# A nanobody against the EXOC6/Sec15 C-terminal domain, one substitution at a time

The target is the C-terminal domain of the exocyst complex subunit EXOC6/Sec15, and the binder is a nanobody.

Target sequence: MMFEMREQYGEILLKKWNLTFRQVLDQDNFSPIPVATEEEYRQFTSQFPFQDPELDKLPFPKKLPFSEFVPRVYSQLKEFIYACLKYYEDLHLRYASTHTHTHTHTHTYNI

Starting nanobody sequence: QVQLVETGGGLVQAGGSLRLSCAASGNISSYNRLGWYRQAPGKQRELVAAIYSGGATNYADSVQGRFTISRDNAKNAVYLQMNSLTPEDTAVYFCNARNLFLLPFSEDYDYWGQGTQVTVSS

Folding the sequences together gives this model.
Amino acid sequence: MMFEMREQYGEILLKKWNLTFRQVLDQDNFSPIPVATEEEYRQFTSQFPFQDPELDKLPFPKKLPFSEFVPRVYSQLKEFIYACLKYYEDLHLRYASTHTHTHTHTHTYNI
Amino acid sequence: QVQLVETGGGLVQAGGSLRLSCAASGNISSYNRLGWYRQAPGKQRELVAAIYSGGATNYADSVQGRFTISRDNAKNAVYLQMNSLTPEDTAVYFCNARNLFLLPFSEDYDYWGQGTQVTVSS
């Protein structure tokens, strides 16, 4: 029962990711994101690993070389990975519970 | 927290026009992307039009040249002017406010209205 429930949880996570990813694709029209100011540009680029020195040199207003699809998928993939890691950590702690003192299971979600 | 309320939907004949309005609680100038989406029965919700804080706009190919998105920061509102309507434009239209510079799963990333029905008869 408990192992079967954990296997079903992993399948549920993957199915949720697939549906969410498809939704992002369907809602996107692949139009590059316009950026009007340097403040907007810095706030945006601080949210995921993107560095483009040639784009940095361009005057405002300018366009990112990608649509909203890219940051949305990055964030969803990151959420999915952390959910999978939490799921795997819970499996490990239950397997090792007879021999180890459990520390907190919480993760601080940082970029 | 923002609440969005759409008005201006209804029944219109093909070739006609409608103007949708979206009233927001709170200051919409703090959201860097405002938009209209639509969902026809049995279909996925799709982008219709977006307007960014710098004034740039983005339209679905199917509405380009017929629809115009605009914003009025003083009235705290966003509008969609829909001209040359066809039955294929029949859908529930949703207003959306988005902060592109937050993580997409942040509780403050996205706000949606409840929708307004637009029906275009032939």

Residues are numbered sequentially along each chain as shown. The structures are computed models, and each statement about binding rests on a predicted score for the interface, not on a laboratory measurement.

Step 1. Leu103 to Gly, in CDR3, leaves a binder that is predicted to be stronger, and it becomes the running best. In the starting model, Leu103 only grazes the target's Gln47 and Ser75. Gly103 instead makes a backbone hydrogen bond to the target's Glu79. The whole pose shifts as well: the binder's Tyr52 now packs on target residues Ile33 and Glu68, and its Asn58 on Pro34, while Tyr37, Gln44 and Ser53 give up contacts with Gln27, Asp26 and Glu40. Losing a bulky side chain may let the loop settle closer, but with so much moving at once, no single contact can claim the gain.

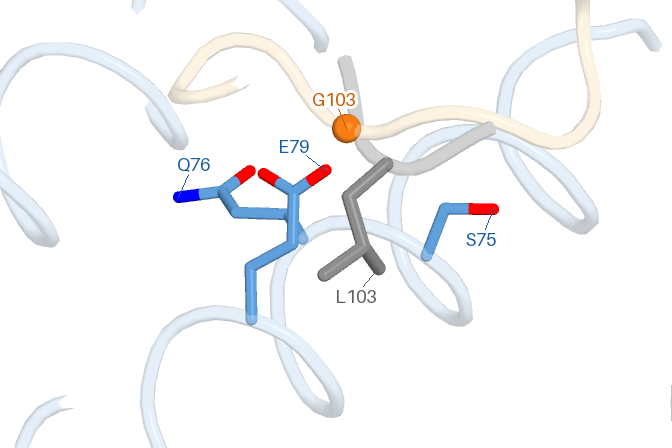
Leu103 to Gly near target residues Ser75, Gln76 and Glu79, with the old binder laid onto the new pose; the old side chain is gray, the new residue orange and the target blue. Throughout, dashed lines are the polar contacts of just the one model drawn; some don't hold up in repeat predictions, and the text doesn't count them.

Step 2. The Phe101 to Leu variant of the binder is predicted to lose affinity, so the running best stands. Phe101, in CDR3, lies against the target's Gln43, Phe44 and Gln47, and its backbone hydrogen-bonds to Ser75. With Leu101 the model finds no placement it can trust, so the new contacts cannot be read. A likely reason is that leucine, smaller and not aromatic, covers less of the surface around Phe44.

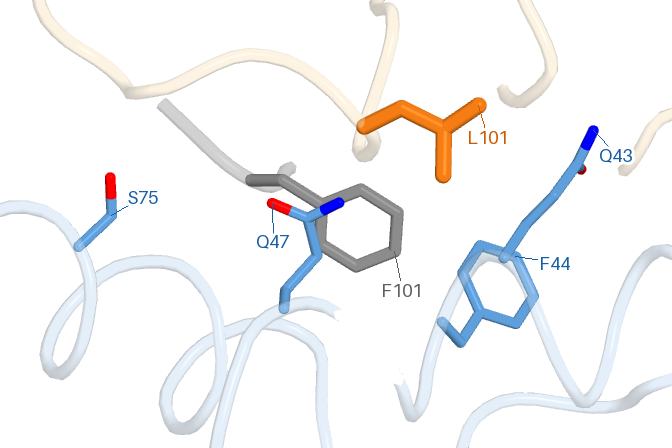
Phe101 to Leu, with target residues Gln43, Phe44, Gln47 and Ser75.

Step 3. Entry for Leu102 to Val, also in CDR3: relative to the running best, predicted binding deteriorates, and the substitution is dropped. Leu102 has only glancing contact with the target's Ser75 and Glu79, and the valine version gives no dependable pose to compare. Valine is a little smaller and equally nonpolar, and contacts this slight do not explain the loss.

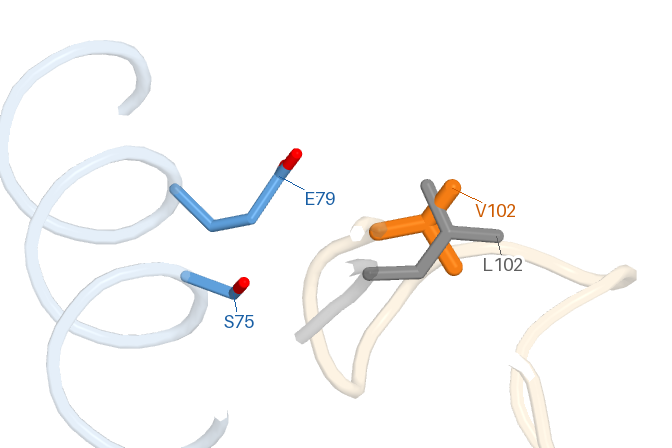
Leu102 to Val, with target residues Ser75 and Glu79.

Step 4. Predicted binding of this nanobody to the target, given Phe105 to Tyr in CDR3, drops; the running best is unchanged. Phe105 packs on the target's Lys16 and Glu79, and its backbone hydrogen-bonds to Glu79. Tyr105 keeps the packing but loses the backbone bond. The added hydroxyl finds no hydrogen-bonding partner on the target in the model, so it probably brings polarity without repayment.

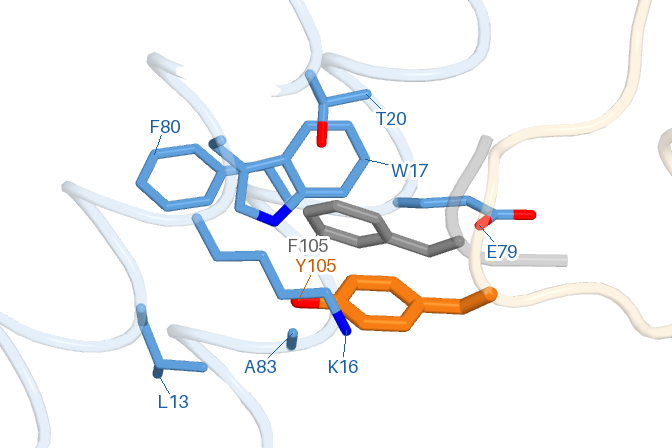
Phe105 to Tyr, among target residues Lys16, Thr20, Glu79 and Phe80.

Step 5. Ser106 to Asn, in CDR3, leaves a binder that is predicted to be about equally good, and the running best keeps its serine. Both side chains touch the target's Glu79 only lightly. Asparagine is larger but, like serine, polar and uncharged, which is probably why little changes at so light a contact.

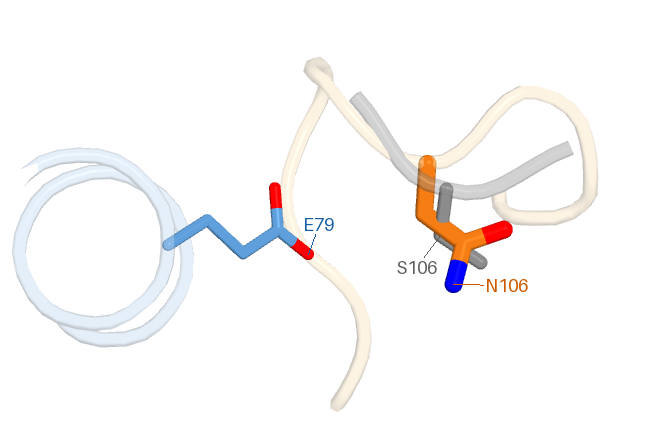
Ser106 to Asn, with target residue Glu79.

Step 6. The Ser53 to Gln variant of the binder loses affinity, according to the prediction, and is not carried forward. Ser53, in CDR2, makes light contact with the target's Glu40 and Gln43. Gln53 keeps only the touch on Gln43. The longer side chain appears to gain nothing in exchange for its extra size, though contacts this faint are thin evidence.

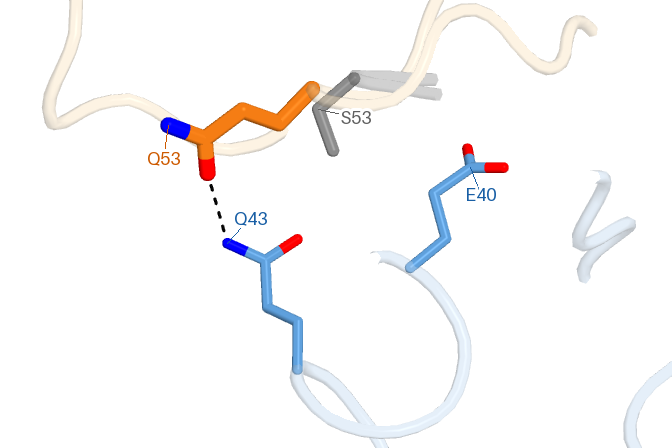
Ser53 to Gln, with target residues Glu40 and Gln43.

Step 7. Entry for Gly54 to Val, in CDR2: relative to the running best, predicted binding deteriorates sharply, and the glycine stays. Gly54 uses its backbone to hydrogen-bond to the target's Glu40. The model offers no reliable pose for Val54, so the fate of that bond is unknown. The simplest inference is that there is little room for a side chain where the backbone comes this near the target.

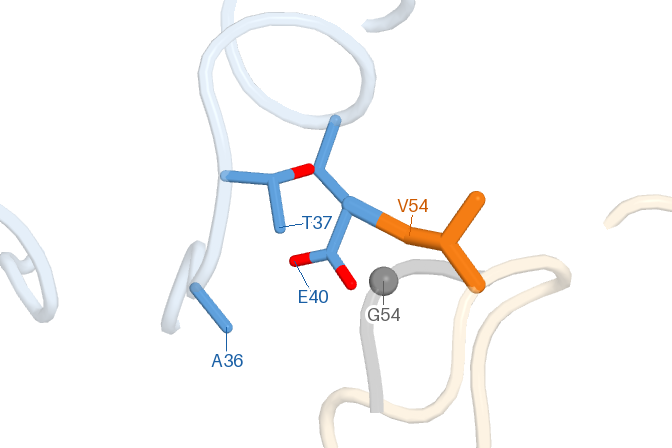
Gly54 to Val, with target residues Ala36, Thr37 and Glu40.

Step 8. Predicted binding of this nanobody to the target, given Ala56 to Gly in CDR2, rises, and the glycine version becomes the running best. Ala56 packs on the target's Pro34 and Val35; Gly56 merely brushes Pro34, and the binder's Asn58 also stops packing on that proline. The contact list therefore gets shorter while the prediction gets better, so the contacts do not account for the result. Relief of crowding beside this loop is possible.

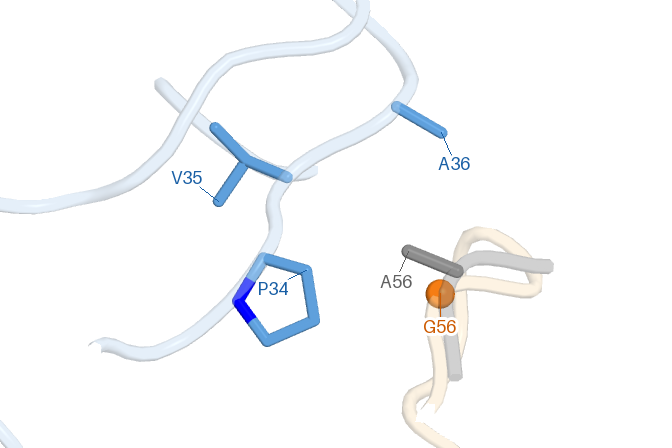
Ala56 to Gly, with target residues Pro34, Val35 and Ala36.

Step 9. Thr57 to Tyr, in CDR2, leaves a binder that is predicted to be far weaker, and the running best retains its threonine. Thr57 just reaches the target's Pro34, and so does Tyr57, despite its much larger ring. Elsewhere, the binder's Leu47 gains packing on Asn29, but Arg98 no longer packs on Arg72 and Phe105 loses its backbone hydrogen bond to Glu79. The bulk of tyrosine may disturb the fit while adding no real contact of its own.

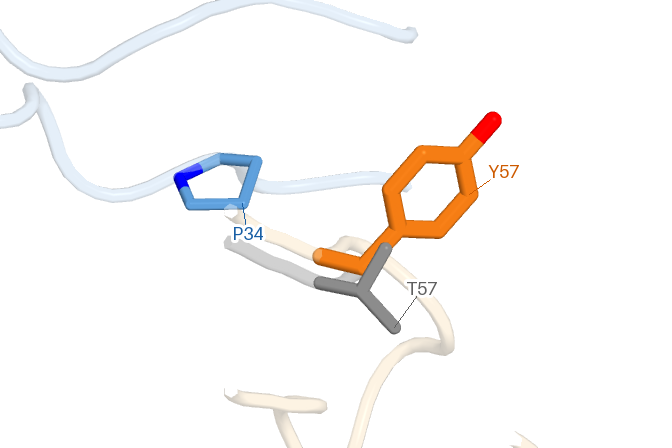
Thr57 to Tyr, with target residue Pro34.

Step 10. The Leu100 to Tyr variant of the binder is predicted to lose affinity, and the running best stays as it was. Leu100, in CDR3, packs on the target's Phe44, Glu68 and Arg72, with a backbone hydrogen bond to Ser75. Tyr100 keeps that packing and adds a side-chain hydrogen bond to Glu68, while its backbone bonds to Gln47 instead of Ser75. Around it, Gln44, Tyr52 and Pro104 of the binder pick up packing, but Phe101 no longer packs on Phe44 and Gln47, and Gly103 loses its backbone bond to Glu79. The larger ring probably displaces its neighbors, at a cost the new hydrogen bond does not cover.

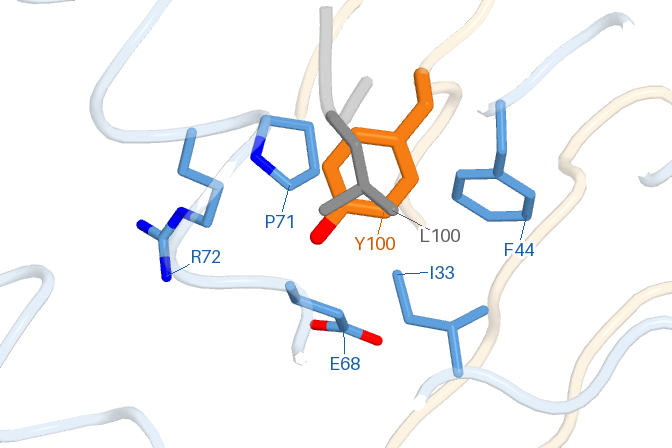
Leu100 to Tyr, among target residues Ile33, Phe44, Glu68 and Arg72.

Step 11. Entry for Tyr52 to Ile, in CDR2: relative to the running best, predicted binding deteriorates severely, and the tyrosine is kept. Tyr52 packs on the target's Ile33, Pro34 and Glu68 and also hydrogen-bonds to Glu68. No trustworthy pose emerges for Ile52. Isoleucine is nonpolar, but it has neither an aromatic ring nor a hydroxyl, so it cannot replace the side-chain bond to Glu68.

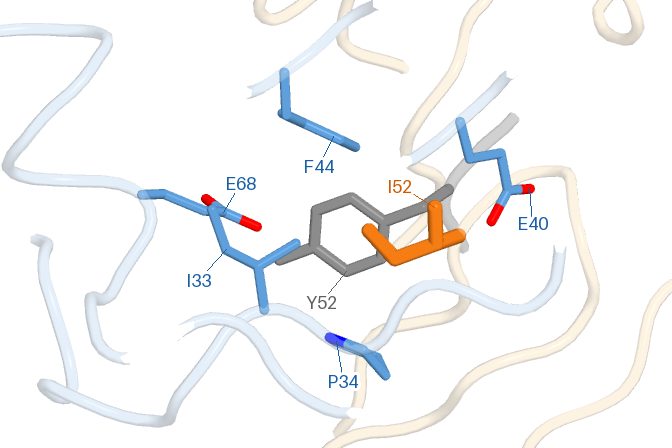
Tyr52 to Ile, with target residues Ile33, Pro34, Phe44 and Glu68.

Step 12. Predicted binding of this nanobody to the target, given Arg98 to Leu in CDR3, rises, and the leucine version is the new running best. Arg98 forms a salt bridge with the target's Glu68 but also lies against Arg72, which carries the same positive charge. Leu98 gives up the salt bridge and still packs on Arg72, while the binder's Arg33 now comes close to Arg72. A plausible reading is that removing one positive charge beside Arg72 is worth more than the lost salt bridge.

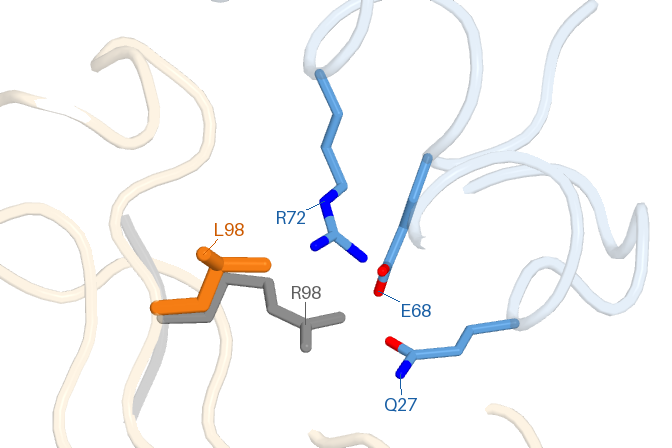
Arg98 to Leu, with target residues Gln27, Glu68 and Arg72.

Step 13. Glu107 to Asp, in CDR3, leaves a binder that is predicted to be about as good as before, and the running best keeps its glutamate. Neither residue has a lasting contact with the target. The negative charge is also preserved, so a near-identical prediction is unsurprising.

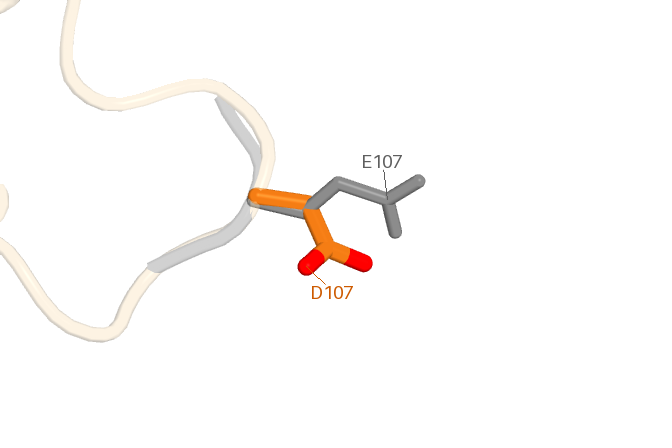
Glu107 to Asp, with no target residue close enough to be drawn.

Step 14. The Gly103 to Glu variant of the binder is predicted to lose a great deal of affinity, and the running best keeps its glycine. Gly103 hydrogen-bonds through its backbone to the target's Glu79. Glu103 loses that bond and instead packs on Glu79, setting two negative charges side by side. Further off, Leu47 and Pro104 gain packing on Asn29 and Ser75, while Leu100 loses its backbone bond to Ser75, Phe101 its packing on Phe48 and Pro104 its packing on Thr20. Repulsion between the like charges is the likeliest cause.

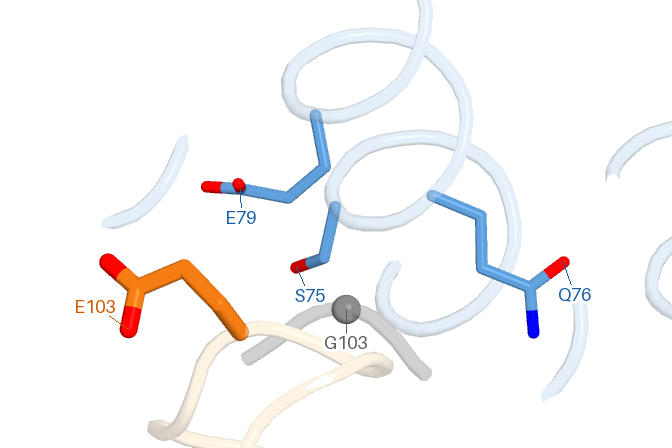
Gly103 to Glu, with target residues Ser75, Gln76 and Glu79.

Step 15. Entry for Gly56 to Lys, in CDR2: relative to the running best, predicted binding deteriorates markedly, and the glycine remains. Gly56 only brushes the target's Pro34, whereas Lys56 packs on Pro34, Ala36 and Pro61. The binder's Arg45 and Leu47 also gain contacts, both with Gln27 and Leu47 with Asn29 too. Against this, Phe101 stops packing on Phe48 and Ser106 loses a backbone hydrogen bond to Glu79. Lysine probably fits badly because its charge lies among nonpolar residues with no opposite charge to pair with.

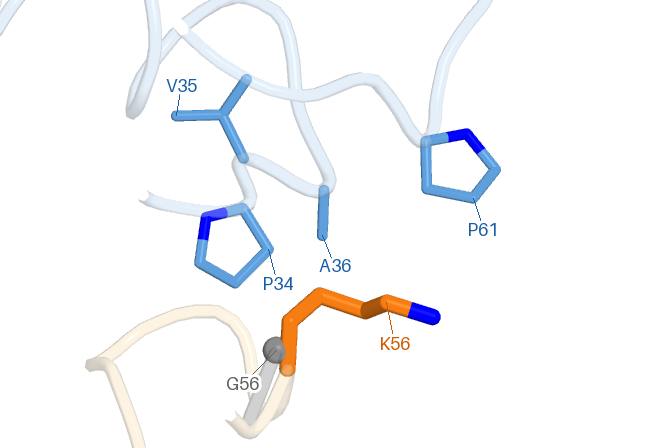
Gly56 to Lys, with target residues Pro34, Val35, Ala36 and Pro61.

Step 16. Predicted binding of this nanobody to the target, given Ser106 to Thr in CDR3, stays about level, and the running best is retained. Ser106 hydrogen-bonds to the target's Glu79 through its backbone; Thr106 does so through its side chain. Phe101 of the binder loses its packing on Phe48. One hydrogen bond to Glu79 seems to stand in for the other, which would fit the unchanged prediction.

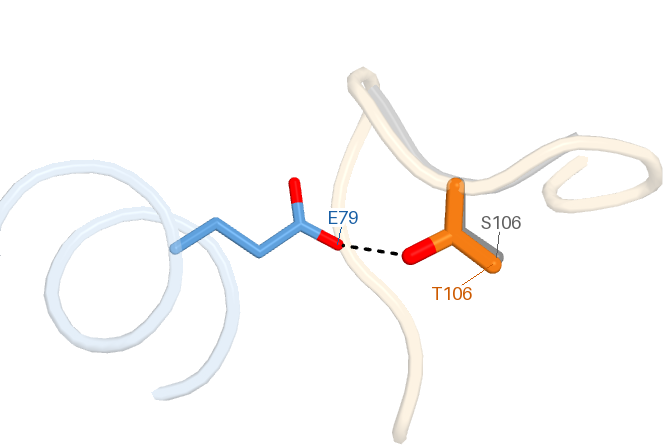
Ser106 to Thr, with target residue Glu79.

The overall best is therefore the starting nanobody with Leu103 to Gly, Ala56 to Gly and Arg98 to Leu. It is predicted to bind far better than the start, although the model is only moderately confident in its interface.

Best nanobody sequence: QVQLVETGGGLVQAGGSLRLSCAASGNISSYNRLGWYRQAPGKQRELVAAIYSGGGTNYADSVQGRFTISRDNAKNAVYLQMNSLTPEDTAVYFCNALNLFLGPFSEDYDYWGQGTQVTVSS

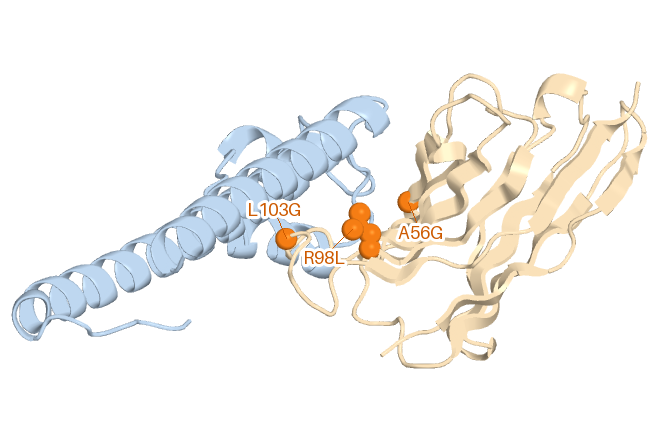
The whole complex, with the target in pale blue, the binder in pale orange and the side chains that differ from the start as orange spheres.

What does this target want from a binder? The predictions favor a CDR3 that lays nonpolar side chains across the target's helices. Position 101 wants phenylalanine against Gln43, Phe44 and Gln47, where leucine falls short. Position 105 wants phenylalanine rather than tyrosine beside Lys16 and Glu79. Position 100 does better with leucine than with tyrosine, even though tyrosine gains a hydrogen bond. Position 102 prefers leucine to valine, for reasons the contacts leave open.

Charge needs care. Near Arg72, leucine at position 98 is favored over arginine, while Arg33 holds a salt bridge with Glu68 and was never varied. Near Glu79, position 103 favors glycine over both leucine and glutamate, and a negative charge there looks especially costly.

In CDR2, Tyr52 is the anchor, joining aromatic packing on Ile33 and Pro34 to a hydrogen bond with Glu68. The residues around it are best kept small: glycine at 54 and 56, serine at 53 and threonine at 57, since every larger side chain tried at these positions is predicted to bind less well. Positions 106 and 107 tolerate the similar residues tried there, which makes them poor places to look for large gains through such modest changes.